Variants of an antibody Fv against a CsbD-like protein

The starting design was an antibody Fv that lay along a mostly helical stretch of its target, a CsbD-like domain-containing protein from Streptococcaceae. All structures and outcomes described here were computed predictions, not laboratory measurements.

Target: MSEEKFNAKRDQVSGKIKETVGHLTDDKSLEAEGKAEHAKGKIAEVIDEAKDSIKGFVDHLSGKDKKE

Starting design: VH: QITLKESGPTLVKPTQTLTLTCTVSGFSLTSYFVNWIRQPPGKALEWLGVISTTGKTLYNAAFMSRLTITKDNSKNQVVLTMNNMDPVDTATYYCARPISIVTPGLALYWGQGTLVTVSS VL: DIQMTQSPSSLSASVGDRVTITCKASQDIVYLLAWYQQKPGKAPKLLIYDASTRATGVPDRFSGSGYGTDFTFTISSLQPEDIATYFCQQYTDTNPTFGQGTKLEIK

The two are predicted to dock like this:
């Protein structure tokens, strides 16, 4: 697992826990912090997937997908 | 000393409602969550739900249509109610307190458990 | 739901043996994994949490490791009192789930 993918998953899991605990304890600040942290992890995952797709398209144009 | 103890009927008939009481000591229900967890004979533990310090609840989706958890902070009691019992609901029922408020699903202190048999 | 697949389902070993049990999560749980010991007729006892942290009072022959989806529980030198069923559990936020257990017996 790459460092970027690990950090994204950790932020998603940590953010979800904070959101849930914040909701269950009526802590609006913790709930909001959790939602932001979960979203940060999700956005980082989407950006990382987009980078892989862009690289794959560039590799295709350059002929790397032909298994030189 | 932190303790939890389950009490209630040990035999119910199919379709009946189960009510179990968890009596706690050594901690406040305003400071810690309490979970209900069950274990069918010879099978894995199943998490049923949790009641928070404020009385809000979160339930396992598989049970939420027939499950209610309530509490009385002054009596140190947490109550599990499960409607429409079926023989597959035969299990040992536990109440448990988590290690900390930030890990509500990680149970450190367990009651001794009570076996509930649902017979047809 | 996150499925926890534990192996083996049962295990026989001799006193003094090194025992290893594995647990696999159906999705990444980072390190939010616990190990419990359960003796017949008793409630589970927490041994390891956060994949590798021993709970207070747990002997150092019990250890855990792993990260992401693949986790290992080890008894370095099996003792007679370690006869029990051992369970893993994930405790990410909303629906904790447990492995089916590994029944450990002494030869």

Binder residues carry the prefix H: (heavy chain) or L: (light chain), and target residues carry none. Numbering is sequential along each chain.

The heavy chain held the far end of the helix. H:Phe33 rested on Leu24 and Thr25, H:Pro104 met Val21, and H:Ser52, H:Thr54 and H:Lys56 hydrogen-bonded to the target backbone. Nearer the N terminus, L:Val30 sat among Phe6, Lys9, Arg10 and Val13, flanked by L:Asp28, L:Tyr67 and L:Thr92. Each round mutated the best design so far, called the incumbent.

Round 1 tested H:K56R + L:D28K. H:Lys56, in CDR-H2, had bonded to the His23 backbone, touched Leu24 and formed a salt bridge with Asp26, while L:Asp28, in CDR-L1, had touched Lys9. Relative to the incumbent, the pair weakened the predicted association and was dropped. The variant could not be placed reliably. A poor arginine fit or repulsion from Lys9 may have been responsible.

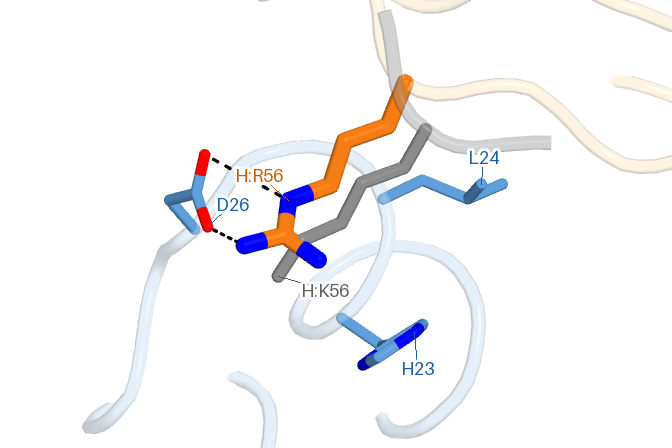
H:K56R is shown with His23, Leu24 and Asp26, with the old side chain gray, the new one orange and target residues blue. Only one of the repeated predictions is pictured each time, with dashes for its possible hydrogen bonds; a bond that most other predictions lack is treated as absent in the text.

Round 2 made H:T54N in CDR-H2, where threonine had bonded to the Leu24 backbone and touched Thr25. The variant was a worse predicted binder and was discarded. No dependable binding geometry emerged, but asparagine may have lacked the β-branched shape suited to this spot.

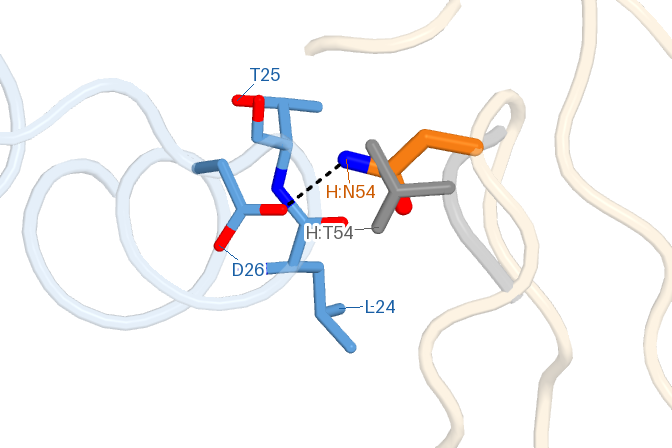
H:T54N is shown with Leu24, Thr25 and Asp26.

Round 3 introduced H:P104F in CDR-H3, where proline had met Val21. Carrying this mutation, the binder formed a stronger modelled interaction and became the incumbent. Phenylalanine reached Thr20 as well as Val21, so its ring probably buried more of the helix surface.

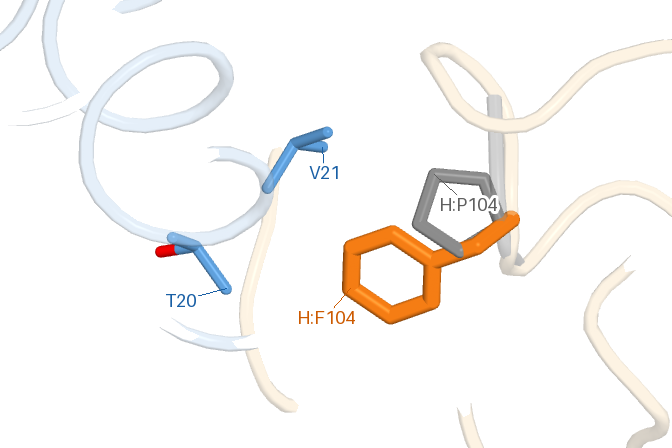
H:P104F is shown with Thr20 and Val21.

Round 4 tried H:A107L at a CDR-H3 position without persistent target contact. The predicted complex stayed about as stable as before, and the incumbent stood. Leucine did not engage the target either, which likely explained the indifference.

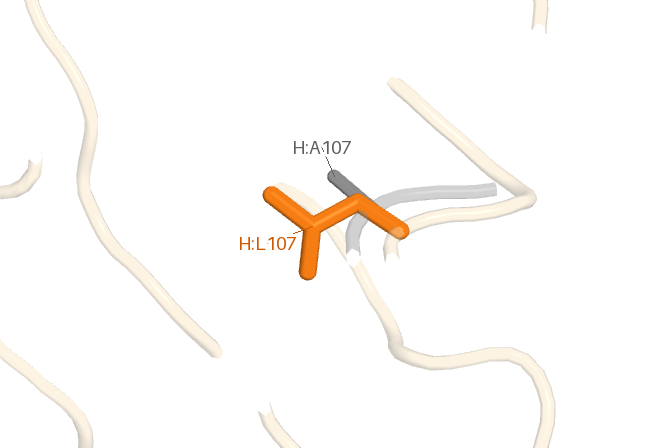
H:A107L is shown, with no target residue near enough to draw.

Round 5 made L:D28A, removing the acid that lay against Lys9. Predicted binding held steady, and aspartate was retained. Alanine still touched Lys9, suggesting that the negative charge contributed little.

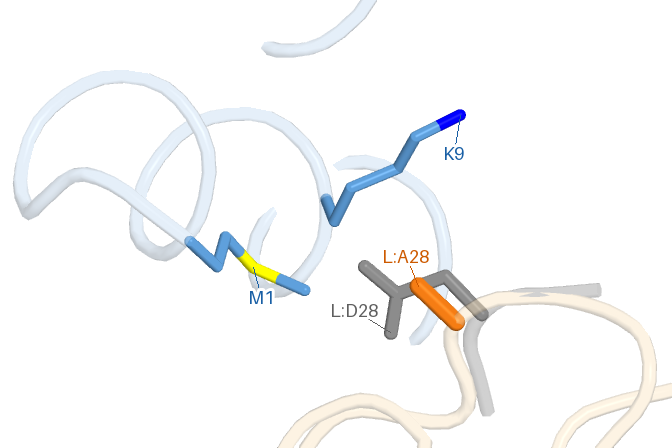
L:D28A is shown with Met1 and Lys9.

Round 6 combined H:V102E + L:T92A. The CDR-H3 valine had grazed Ile17 and Val21, and the CDR-L3 threonine had rested on Val13. Relative to the incumbent, the pair strengthened the predicted association, and both mutations were carried forward. Glutamate only brushed Ile17, and alanine skimmed Val13 and Ile17. Packing was lost between H:Lys56 and Asp26 and between L:Val30 and Phe6. These contacts did not explain the gain.

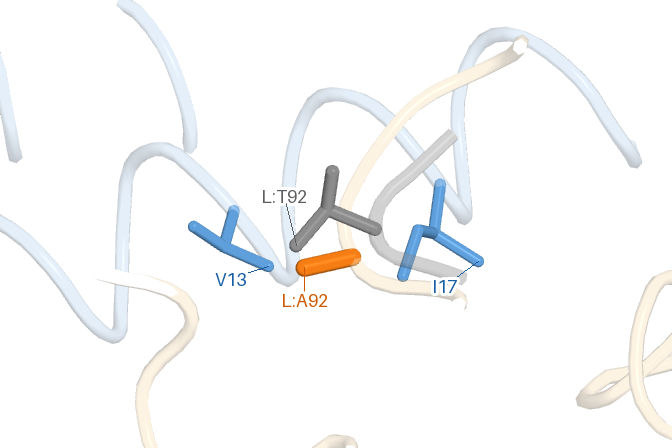
L:T92A is shown with Val13 and Ile17.

Round 7 tested L:L32I in CDR-L1, where leucine had made glancing contact with Val13 and Ile17. The variant was predicted to be about as good a binder as the incumbent and was not adopted. Isoleucine touched the same residues just as lightly, consistent with an exchange of similar hydrophobic groups.

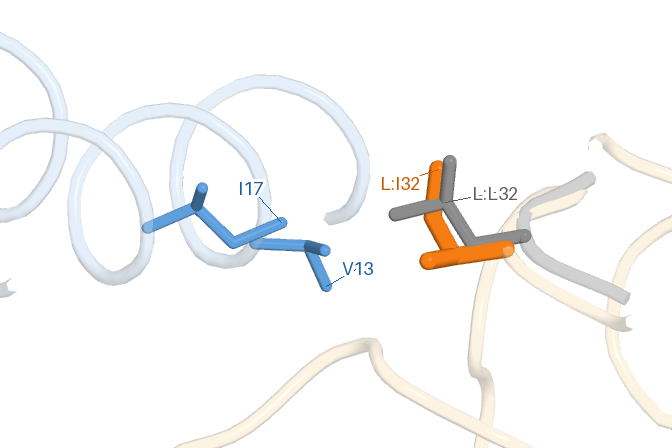
L:L32I is shown with Val13 and Ile17.

Round 8 made the reversion L:A92T, where alanine had skimmed Val13 and Ile17. Carrying it, the binder formed a modelled interaction that roughly matched the incumbent's, so alanine stayed. Threonine settled on Val13, and H:Ile101, L:Val30 and L:Asp93 gained contacts with Val21, Phe6 and Lys16, respectively. Meanwhile H:Leu58 left Leu24 and L:Thr94 left Thr20. Because the reversion had no clear cost, H:V102E probably supplied the gain in round 6.

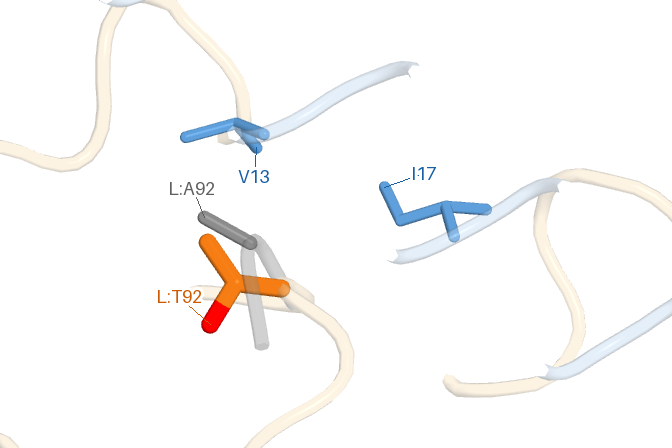
L:A92T is shown with Val13 and Ile17.

Round 9 tried H:T54I, replacing the threonine that bonded to the Leu24 backbone and touched Thr25. The predicted complex remained about as strong, and the incumbent was kept. Isoleucine gave up the hydrogen bond but lay against Leu24, Thr25 and Asp26. Taken with round 2, this suggested that β-branched packing mattered more here than polarity.

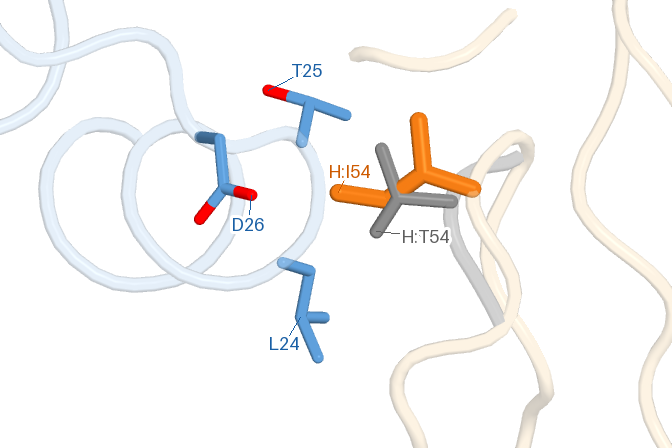
H:T54I is shown with Leu24, Thr25 and Asp26.

Round 10 paired H:T53N + H:K56Q in CDR-H2. Threonine had grazed Thr25, while lysine had engaged the His23 backbone, Leu24 and the charge of Asp26. With these mutations, predicted binding weakened, and neither was kept. Asparagine brushed Leu24 and Thr25. Glutamine preserved the His23 and Leu24 contacts but replaced the salt bridge with a hydrogen bond. The lost charge pairing was a plausible cause, although neither mutation was tested alone.

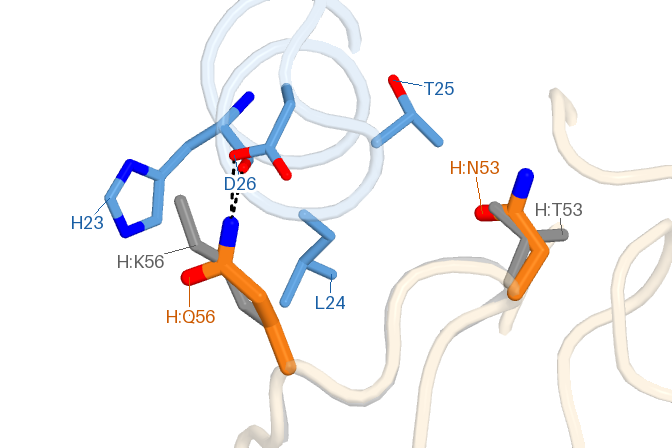
H:T53N + H:K56Q is shown with His23, Leu24, Thr25 and Asp26.

Round 11 tested H:F33L + H:K56L, changing the same lysine along with the CDR-H1 ring that covered Leu24 and Thr25. Relative to the incumbent, the pair greatly weakened the predicted association and was rejected. The binding geometry was uncertain. Leucine could provide neither an aromatic face nor a salt bridge, and either loss may have mattered.

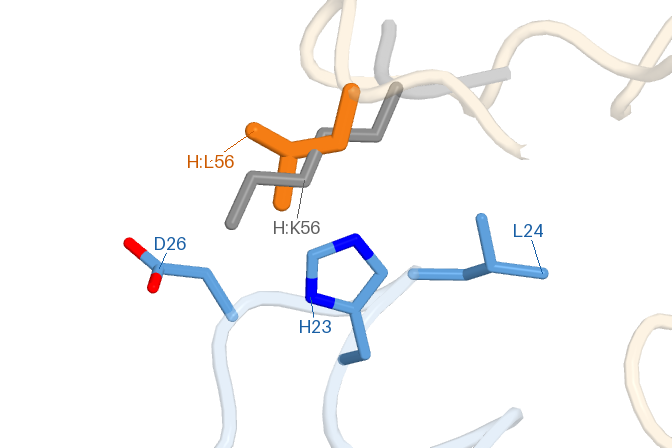
H:K56L is shown with His23, Leu24 and Asp26.

Round 12 made H:F33I alone, again replacing the ring over Leu24 and Thr25. The variant was a far worse predicted binder and was set aside. It too had no reliable placement. A smaller aliphatic side chain apparently could not replace the broad ring, which may also have accounted for much of the loss in round 11.

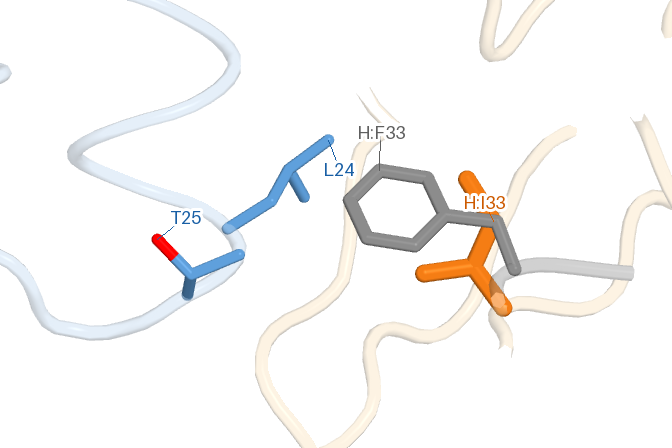
H:F33I is shown with Leu24 and Thr25.

Round 13 introduced L:D28W at the aspartate beside Lys9. Carrying tryptophan, the binder formed a computed interaction comparable to that of the incumbent, which stood. The ring touched Met1 and Lys9, while L:Val30 lost its contact with Lys9. Acidic, small and bulky residues had now fared alike, suggesting a permissive edge of the interface.

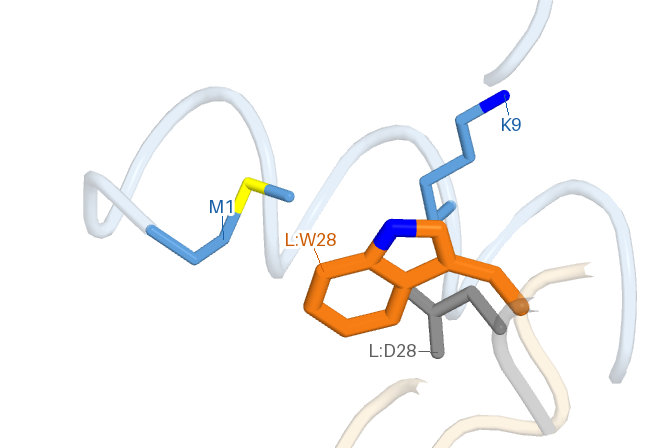
L:D28W is shown with Met1 and Lys9.

Round 14 made L:L32N at the leucine that lightly touched Val13 and Ile17. Owing to this mutation, the predicted complex strengthened, and the variant became the incumbent. Asparagine only grazed Val13, but L:Val30 and L:Tyr31 now pressed against Phe6, and H:Lys56 regained its packing with Asp26. Since isoleucine had made no difference, a smaller, polar residue may have helped indirectly by letting CDR-L1 settle closer.

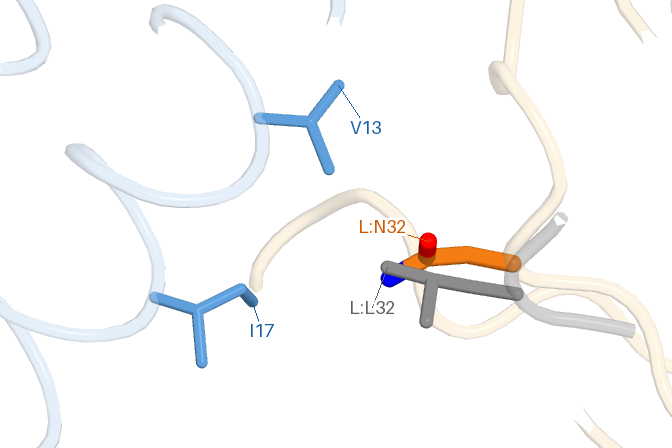
L:L32N is shown with Val13 and Ile17.

Round 15 combined H:F104S + L:D93I. Phenylalanine had covered Thr20 and Val21, and the CDR-L3 aspartate had brushed Ile17. With this pair, predicted binding weakened sharply, and the incumbent remained. Neither new residue kept a steady contact, and L:Thr94 lost Lys16 and Thr20. Removal of the ring was the likelier cause given round 3, although the two mutations were not separated.

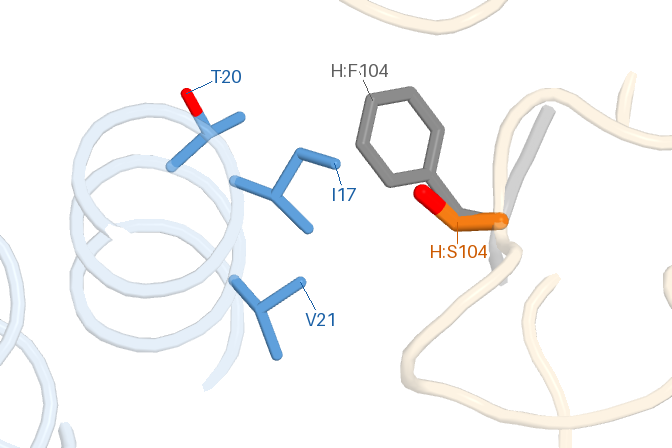
H:F104S is shown with Ile17, Thr20 and Val21.

The best design overall was that of round 14, carrying H:V102E + H:P104F + L:L32N + L:T92A. It ranked far above the start, and its interface was predicted with moderate confidence.

Final design: VH: QITLKESGPTLVKPTQTLTLTCTVSGFSLTSYFVNWIRQPPGKALEWLGVISTTGKTLYNAAFMSRLTITKDNSKNQVVLTMNNMDPVDTATYYCARPISIETFGLALYWGQGTLVTVSS VL: DIQMTQSPSSLSASVGDRVTITCKASQDIVYNLAWYQQKPGKAPKLLIYDASTRATGVPDRFSGSGYGTDFTFTISSLQPEDIATYFCQQYADTNPTFGQGTKLEIK

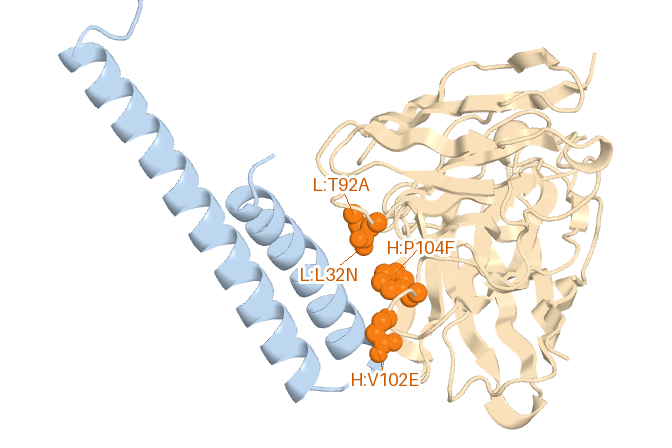
The final complex is shown with the target pale blue, the binder pale orange and side chains that differ from the start as orange spheres.

The predictions favored aromatic side chains on the far part of the helix, with H:Phe33 over Leu24 and Thr25 and H:Phe104 over Thr20 and Val21. Beside them, they favored a β-branched residue at H:54 and, on evidence from paired mutations only, H:Lys56 opposite Asp26. H:Ser52 bonded to the Leu24 backbone and L:Val30 covered the patch from Phe6 to Val13, although neither was varied. At the margins, polar L:Asn32 and probably H:Glu102 were preferred to hydrophobic residues, whereas added bulk at L:28 or H:107 brought no clear benefit. The changes to avoid were replacing either phenylalanine with a smaller, nonaromatic residue, placing asparagine at H:54 and, less certainly, giving up H:Lys56.